Client: The target is UPF0102 protein KHX55_00645 from Pseudomonadota, and the binder is a nanobody. I number both sequentially along the chains shown.
Target sequence: MNNYHAGHFAEKIARWFLFFKGYRLIAQNYITGRGTNAGEVDLIVCRGKTLVFVEVKKRSSPERAAYAVLPAQQRRIRRAAEVFLAKHPQFKDYNIRFDAFLVCFPCRFLHLISVF
Starting binder sequence: QVKLEESGGGLVQAGRSLRLSCAASEHTSSIIGMGWFRQAPGKERESVAVIRVSDGRTSYADSVKGRFTISRDNAKKTLYLQMNSLKPEDTAVYYCAAGDRYYELYISWGQGTQVTVSS

The two are predicted to dock like this:
């Protein structure tokens, strides 16, 4: 019935690992508007002076990591980052990074740093 | 991979306390965090409490803040969950979990222990 995707459980696991790595959660499921050009990203976290926009993806295996975030989705994530930064000037001096977090059901995960 | 074994579950009256334990079969430096999750019938598994190994910082679900306390005994390789002021809505299977970064990120899960809170 429901499409299987990186749903609530996968995002909870990503948040736990990011917390373990010292990241602080800033926002989750950030969406900037309506339509096909709306920005969206699963997680926004920070550590030190680095603000990270993280997309959580479900994969059948880690071998497909090279194409973890397709160009269309990268554009939406970059749009979300633009809007978020415009609305939150406290981050104006932060380094900006775009990561992916792969969930390889049932127990394996891969954090791909600075993938676009 | 670390093996986890929970104990301490059972039937308890509302308002009372229960202490869960989770023994790790082997300590490794690749473990970066541990925590407790729970799953009530018909619901998604949810985070209850987590502790970060590097600095001992903890995080709790809003529904348990002030009532539950997570702690870790590094010498005994044991994780604890002290559950005070128990409510019927705390009824669930409680799972110990460990986040491991050996090779890649991995989660080891315990088998779960049933906690049932009667009114």
């Amino acid at each position: 019935m429901n499409n299987y995707h990186a749903g609530h459980f996968a995002e909870k696991i990503a948040r736990w690992f990011l917390f373990f790595k010292g990241y602080r959660l800033i926002a989750q499921n950030y969406i900037t508007g309506r339509g096909t050009n709306a920005g969206e990203v699963d997680l926004i976290v920070c550590r030190g002076k680095t603000l990270v926009f993280v997309e959580v993806k479900k994969r059948s295996s880690p071998e497909r990591a090279a194409y973890a975030v397709l160009p269309a989705q990268q554009r939406r994530i970059r749009r979300a980052a633009e809007v978020f930064l415009a609305k939150h000037p406290q981050f104006k001096d932060y380094n900006i990074r775009f990561d992916a977090f792969l969930v390889c059901f049932p127990c394996r995960f891969l954090h791909l740093i600075s993938v676009f | 991979q670390v093996k986890l074994e929970e104990s301490g579950g059972g039937l308890v009256q509302a308002g009372r306390s229960l202490r869960l334990s989770c023994a790790a079969s082997e300590h490794t430096s690749s473990i970066i965090g541990m925590g407790w999750f729970r799953q009530a019938p018909g619901k998604e598994r949810e985070s209850v409490a987590v502790i970060r190994v590097s600095d001992g910082r903890t995080s709790y679900a809003d529904s348990v803040k002030g009532r539950f306390t997570i702690s870790r005994d590094n010498a005994k390789k044991t994780l604890y969950l002290q559950m005070n002021s128990l409510k019927p809505e705390d009824t669930a299977v409680y799972y110990c979990a460990a986040g491991d970064r050996y090779y890649e990120l991995y989660i080891s899960w315990g088998q779960g222990t049933q906690v049932t809170v009667s009114s």
How does the starting design sit?

Consultant: Every structure and every verdict on binding here is computed, not measured, so whether any of these designs really binds is unknown. In the model, the nanobody covers a greasy helical face of the target, including F9, I13, W16, F17, F19 and F20, and the neighbouring strand from C107 to L110. CDR3 does much of the work: L105 and I107 pair backbone to backbone with the target's F109 and C107, while their side chains meet hydrophobic residues. E104 forms a salt bridge with the target's R108. In CDR2, V50 and R52 cover F19 and F20, and V50 also reaches W16. CDR1 adds I32 against F17 and F20. Framework residues F37, R45, S47 and W109 rest on F9, I13 and W16.

Client: Take the replacements Y106F and I107A together. Is this mutant likely to be harmful to binding?

Consultant: In the starting design, Y106 lies against the target's C107 and R108, and I107 fills in against I13, F17 and F109. Yes, the pair is predicted to be harmful. The model no longer places either new side chain with confidence, so there are no new contacts to read. Alanine offers much less greasy surface than isoleucine, which may contribute, but the two changes aren't separated here. The starting design remains the best so far.

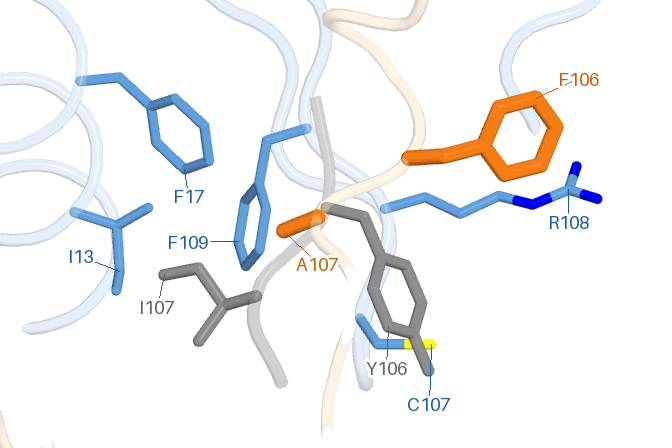
Y106F and I107A, with the old side chains gray, the new ones orange and the target's I13, F17, C107, R108 and F109 blue. Only one of the repeated predictions is pictured each time, with dashes for its possible hydrogen bonds; a bond that most other predictions lack is treated as absent in the text.

Client: Now L105I with Y106R, on the starting design again. How would its affinity for the target compare?

Consultant: L105 touches the target's F17, K21, F101 and F109; Y106 is the residue against C107 and R108. The predicted affinity is comparable, roughly unchanged. I105 keeps the backbone pairing with F109 and most of the packing, losing only F101. R106 makes just light contact with F17, C107 and F109. Swapping one greasy side chain for a similar one plausibly costs little. The starting design is kept.

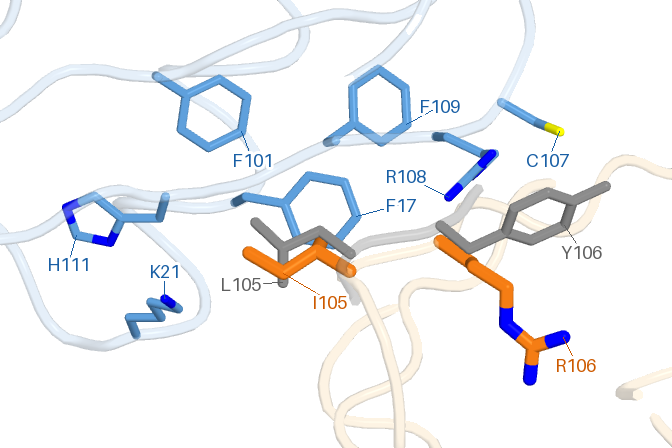
L105I and Y106R beside the target's F17, K21, F101, C107, R108, F109 and H111.

Client: Next, R57F plus G99I, still on the starting design. Is this mutant likely to strengthen binding?

Consultant: Both old residues are marginal: R57 grazes the target's F19, and G99 sits near F17 and F20. No, the prediction is that it weakens binding. Neither new side chain gets a reliable position, so the contacts can't explain the loss. Both replacements add greasy bulk where contact was slight, but which one hurts is unresolved. Neither is carried forward.

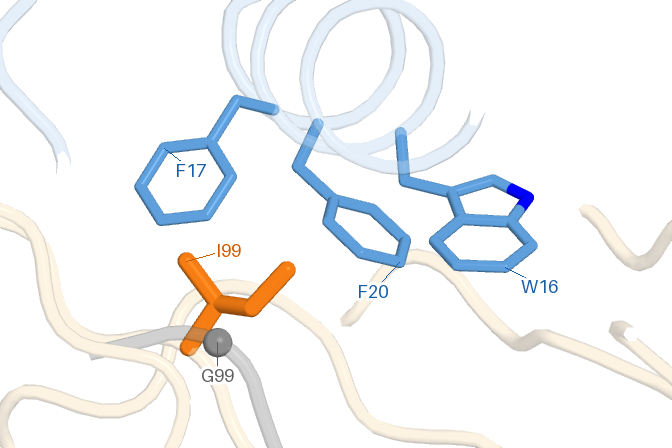
G99I, one of this mutant's two replacements, near the target's W16, F17 and F20.

Client: What is the binding outcome of R52F alone on that same design?

Consultant: R52's side chain hydrogen-bonds to the backbone of the target's F19 and also lies against F19 and F20. The expected outcome is a reduction. The model gives no dependable placement for F52. An aromatic ring looks like a natural partner for two phenylalanines, but this one may simply be too bulky for the space. The starting design stands.

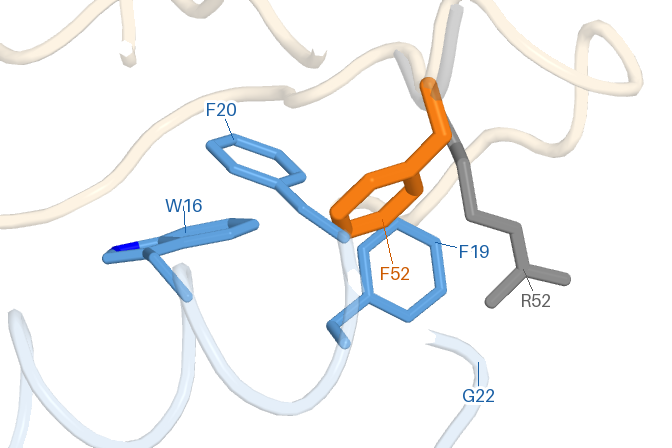
R52F laid onto the earlier design's pose, with the target's W16, F19, F20 and G22.

Client: Could G33I, in CDR1, turn the starting design into a better or a worse binder?

Consultant: G33 has no side chain and only skims the target's F20. The mutant is predicted to be a worse binder. The position of I33 isn't resolved with confidence. A branched side chain probably needs room that glycine leaves free, though that is only an inference. G33 stays.

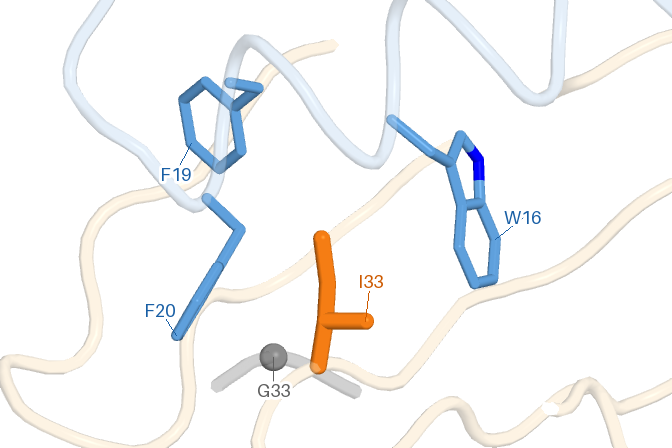
G33I near the target's W16, F19 and F20.

Client: Then R52F returns, this time with L105M. Is that combination likely to be harmful?

Consultant: The old R52 holds the backbone of the target's F19, and the old L105 contacts F17, K21, F101 and F109. Yes, likely harmful by the prediction. Neither replacement has a trustworthy placement. R52F alone is already predicted to weaken the starting design, so it may account for much of this; the effect of L105M can't be read separately. The starting design is still the best so far.

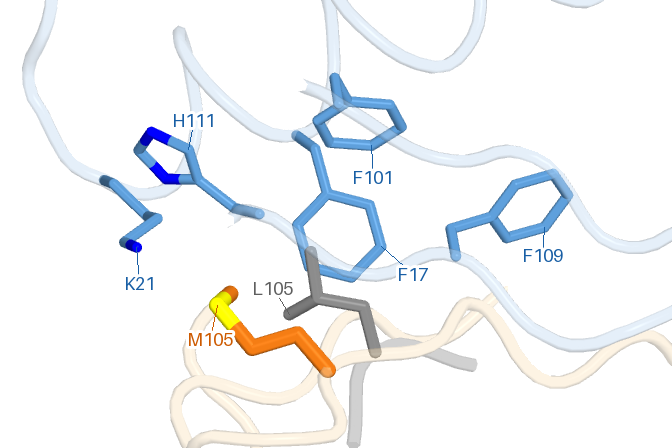
L105M, one of this mutant's two replacements, near the target's F17, K21, F101, F109 and H111.

Client: Imagine a version that differs from the starting design only by G99R. How would its affinity compare?

Consultant: G99 makes slight contact with the target's F17 and F20. The computed affinity is lower. The model can't settle where R99 goes. A long, charged side chain is a poor match for such a greasy area, which is the likeliest reason. Glycine is retained.

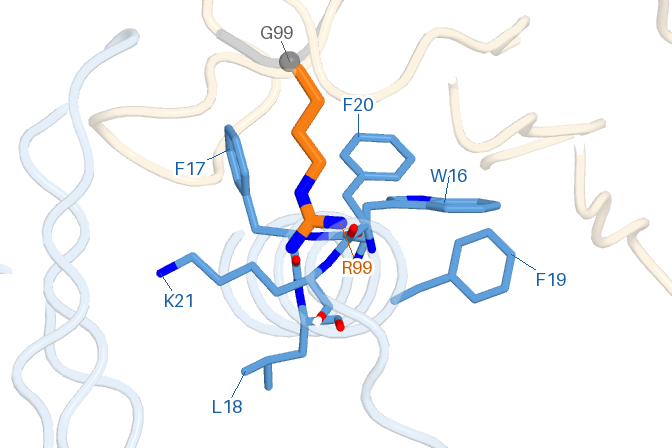
G99R laid onto the earlier design's pose, with the target's W16, F17, L18, F19, F20 and K21.

Client: What about V50P and L105G together on the starting design? Is that mutant likely to strengthen binding?

Consultant: V50 rests on the target's W16, F19 and F20, while L105 packs against F17, K21, F101 and F109 and pairs with F109 through its backbone. Yes, and the predicted gain is large. P50 touches the same three residues. G105 gives up the side-chain packing but keeps the backbone pairing. The contacts alone don't explain so large a gain. Proline's stiffer backbone may help, but neither replacement can take the credit alone. Both are carried forward, and this is now the best design so far.

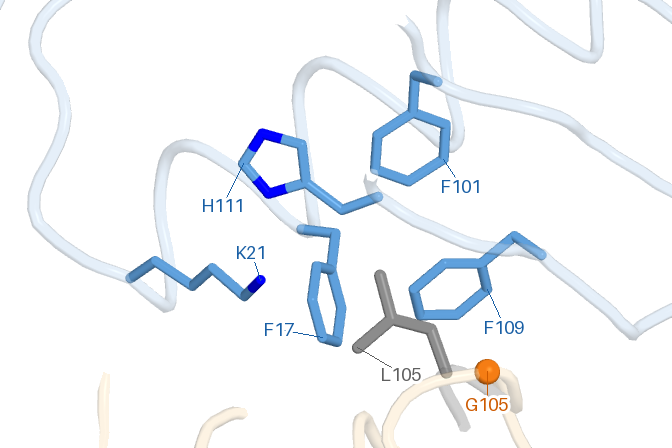
L105G, one of this mutant's two replacements, near the target's F17, K21, F101, F109 and H111.

Client: On that new design, what is the binding outcome of Y106E?

Consultant: Here Y106 lies against the target's R108. No meaningful shift is predicted. E106 also sits against R108, where opposite charges could make up for the lost aromatic ring. Since R106 also appeared in a mutant predicted to be neutral, the position may simply be tolerant. The design with P50 and G105 is kept, Y106 included.

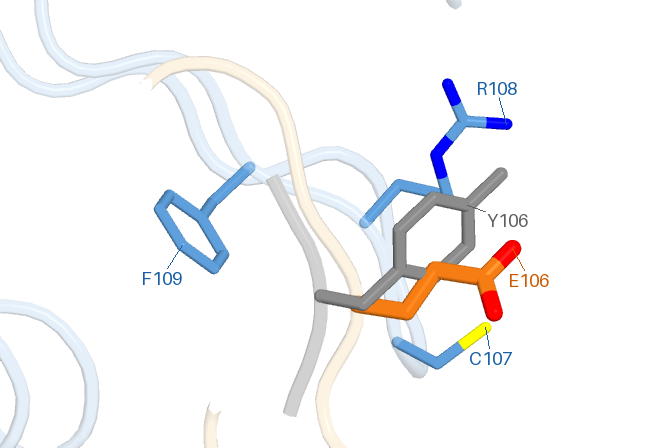
Y106E beside the target's C107, R108 and F109.

Client: Could P50V and G105I together make that design a better or a worse binder?

Consultant: P50 covers the target's W16, F19 and F20, and G105 pairs with the backbone of F109. This mutant is predicted to be a much worse binder. Neither new side chain is placed with any certainty. It restores the original valine but puts isoleucine, not the original leucine, at 105. That suggests the proline, the glycine or both matter, without saying which. Both stay.

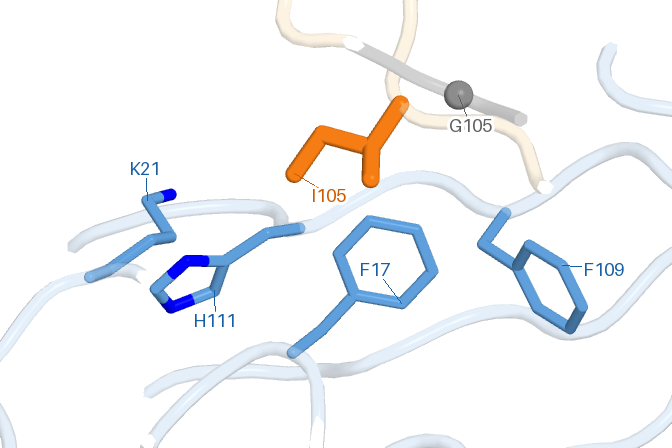
G105I, one of this mutant's two replacements, near the target's F17, K21, F109 and H111.

Client: Position 99 again, now G99F on the design with P50 and G105. Is it likely to be harmful?

Consultant: G99 only brushes the target's F20 here. No, it's likely beneficial, according to the prediction. F99 reaches I13, W16, F17, F20 and F109, at the cost of a contact between the binder's A97 and W16. A flat aromatic ring suits this cluster of greasy, mostly aromatic residues, which probably explains the gain. F99 joins P50 and G105 in the best design so far.

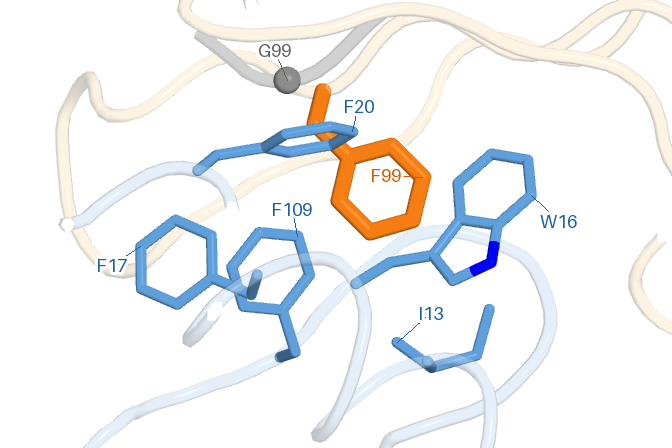
G99F among the target's I13, W16, F17, F20 and F109.

Client: With F99 in place, consider P50W and I51Q. How would the affinity compare?

Consultant: P50 covers the target's W16, F19 and F20, and I51 comes only slightly near F20. The predicted affinity is far lower. W50 still meets the same three residues, and Q51 stays at the margin. E104 gains a salt bridge with K21 and W109 gains contact with C107, but I32 loses F17 and E44 loses H8. Contact counts would not foretell such a large drop. Losing proline's rigidity may matter, though I51Q is a confounder. Neither replacement is kept.

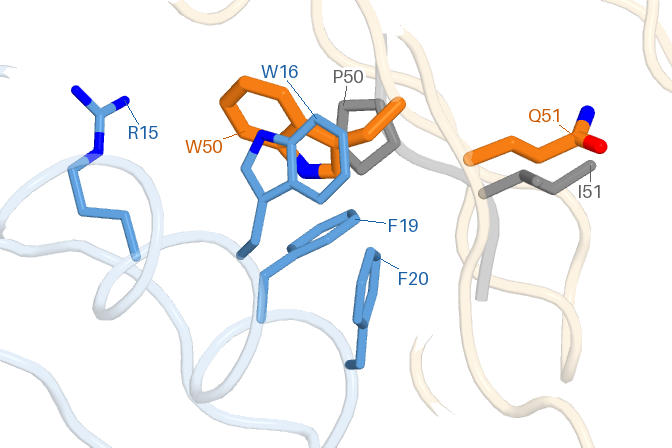
P50W and I51Q near the target's R15, W16, F19 and F20.

Client: Next, R52A with R101I on the design carrying P50, F99 and G105. Is this likely to strengthen binding?

Consultant: R52 hydrogen-bonds to the backbone of the target's F19 and lies on F19 and F20; R101 just reaches F17. Yes, the prediction is a gain. A52 keeps only F20, and I101 still makes light contact with F17. Elsewhere, the binder's R57 now hydrogen-bonds through its side chain to the backbone of F19 and lies against that residue, while I32 gains K21. The smaller A52 may leave room for R57 to take over, but R101I isn't tested separately. Both replacements are carried forward.

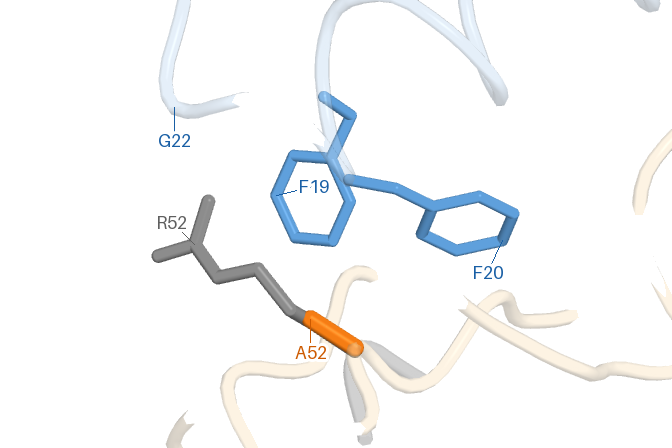
R52A, one of this mutant's two replacements, near the target's F19, F20 and G22.

Client: On this latest design, what is the binding outcome of A52I plus I107W?

Consultant: A52 touches the target's F20. I107 lies against I13, C107 and F109 and pairs with the backbone of C107. A reduction is expected. I52 reaches F19 and F20, and W107 spreads over F9, I13, V103, P106, C107, R108 and F109 while keeping its backbone pairing. Yet R57 loses its hold on F19, and I32 loses K21. Added bulk may be disturbing those neighbours, but the two changes can't be separated. A52 and I107 remain.

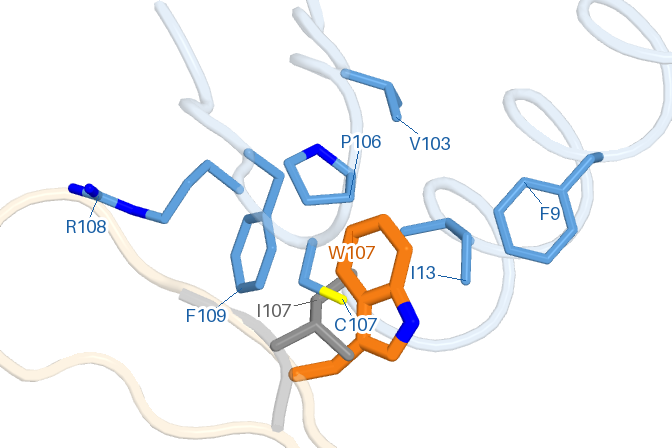
A52I's partner replacement, I107W, near the target's F9, I13, V103, P106, C107, R108 and F109.

Client: Would I107A alone turn the same design into a better or a worse binder?

Consultant: I107 covers the target's I13, C107 and F109 and pairs with the backbone of C107. The prediction is a much worse binder. A107 has no reliable placement. Alanine is too small to supply isoleucine's greasy surface, the most likely reason for the drop. I107 stays.

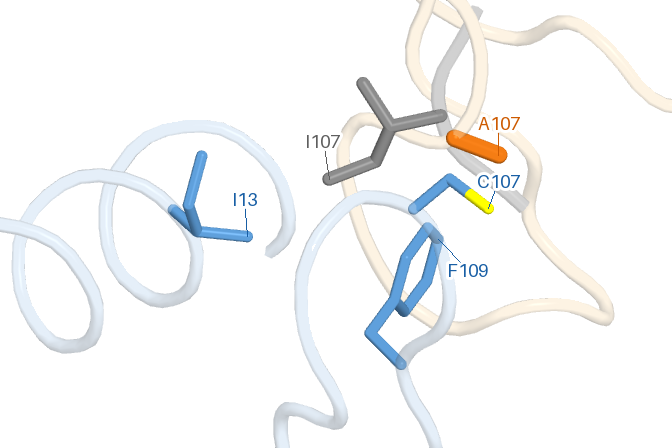
I107A laid onto the earlier design's pose, with the target's I13, C107 and F109.

Client: Is T58I, in CDR2, likely to be harmful to that design?

Consultant: T58 has only a faint contact with the target's F19. Yes, likely harmful in the model. I58 has the same faint contact, so the interface doesn't explain the loss. Exchanging a polar side chain for a greasy one brings no visible benefit here. T58 is kept.

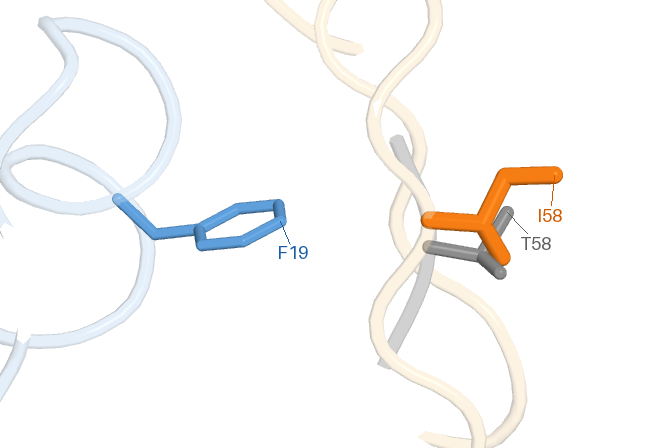
T58I near the target's F19.

Client: Now G105I by itself, with P50 left alone. How would its affinity compare with the best design so far?

Consultant: G105 makes two backbone hydrogen bonds, one to the target's R108 and one with the backbone of F109. The predicted affinity is lower. I105 gains packing against F17 and F109 and keeps the pairing with F109, but the bond to R108 is gone, as is I32's contact with K21. The side chain's bulk may cost more than its greasy contacts return. Glycine stays.

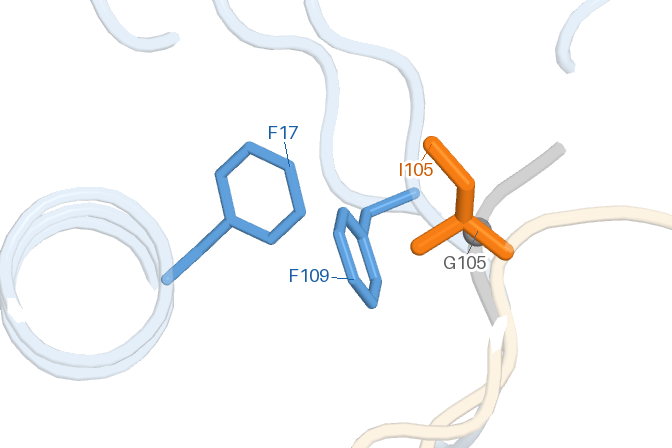
G105I near the target's F17 and F109.

Client: And a much larger side chain there, G105W? Is it likely to strengthen binding?

Consultant: The glycine being replaced is the one bonded to the target's R108 and F109. No, it probably weakens binding, on the prediction. W105 also lies against F17 and F109 and keeps the F109 pairing, but the bond to R108 disappears. I32 loses K21, and E104 loses L110. As with isoleucine, bulk seems a poor trade for the glycine. The design is unchanged.

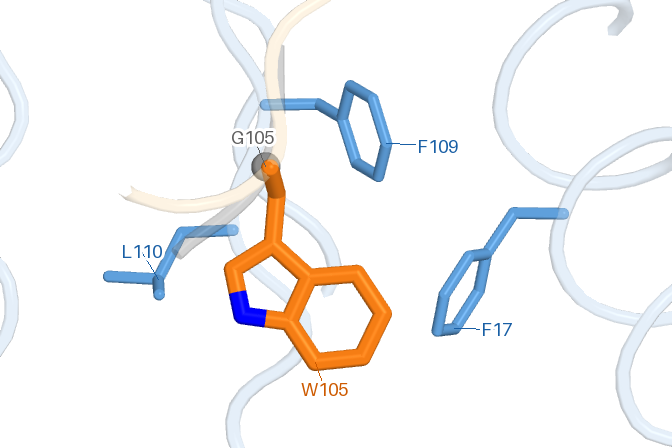
G105W near the target's F17, F109 and L110.

Client: What is the binding outcome of P50V alone, on the same design?

Consultant: P50 rests on the target's W16, F19 and F20. A large reduction is predicted. V50 touches the same three residues, and I101 even gains F17. But I32 loses K21, and both F37 and R45 lose F9. Valine's more flexible backbone is a plausible cause, since the direct contacts at 50 are unchanged. P50 stays.

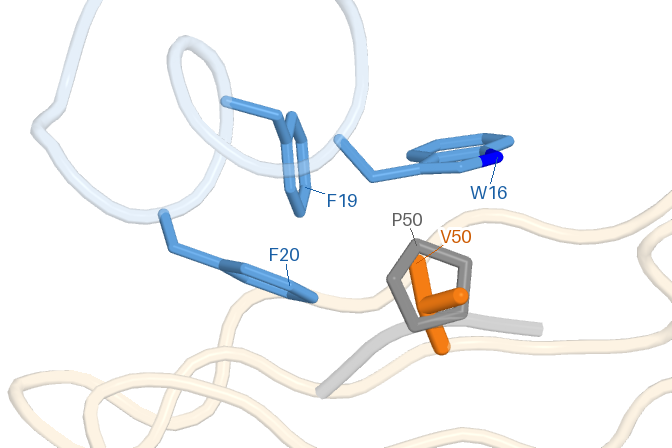
P50V near the target's W16, F19 and F20.

Client: So which design is the overall best, and what does it carry?

Consultant: It is the one with V50P, L105G, G99F, R52A and R101I, predicted to bind far better than the starting design, with a confidently modelled interface.
Final binder sequence: QVKLEESGGGLVQAGRSLRLSCAASEHTSSIIGMGWFRQAPGKERESVAPIAVSDGRTSYADSVKGRFTISRDNAKKTLYLQMNSLKPEDTAVYYCAAFDIYYEGYISWGQGTQVTVSS

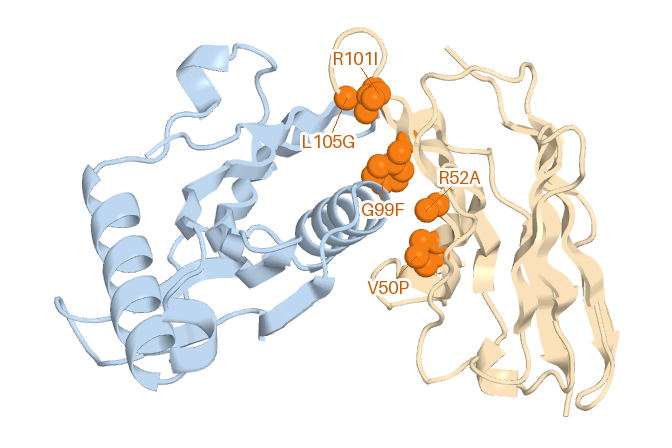
The whole final complex, with the target pale blue, the binder pale orange and the side chains that differ from the start shown as orange spheres.

Client: What does this target want from a binder?

Consultant: The predictions favor a greasy, well-shaped surface over the helical face, joined to a CDR3 that pairs with the strand. Position 99 favors a phenylalanine that can nestle among I13, W16, F17, F20 and F109; arginine fares poorly there, as does isoleucine in a paired test, though both were tried in the earlier background. Position 107 favors isoleucine: alanine alone is strongly disfavored, and tryptophan does no better in a paired test.

Position 50 favors proline. Valine alone costs a great deal despite touching the same residues, so contact lists can mislead. Position 105 favors glycine once P50 is present, because isoleucine and tryptophan each lose the backbone bond to R108. At 52, phenylalanine is disfavored and alanine looks suitable, perhaps because it lets R57 hold F19, although alanine arrived with R101I. Position 106 appears tolerant, with glutamate predicted neutral.

Avoid adding bulk at G33 or swapping T58 for isoleucine. More broadly, avoid trading a well-placed backbone for extra side-chain contact: on this target, the larger residue often touches more and is still predicted to bind less well.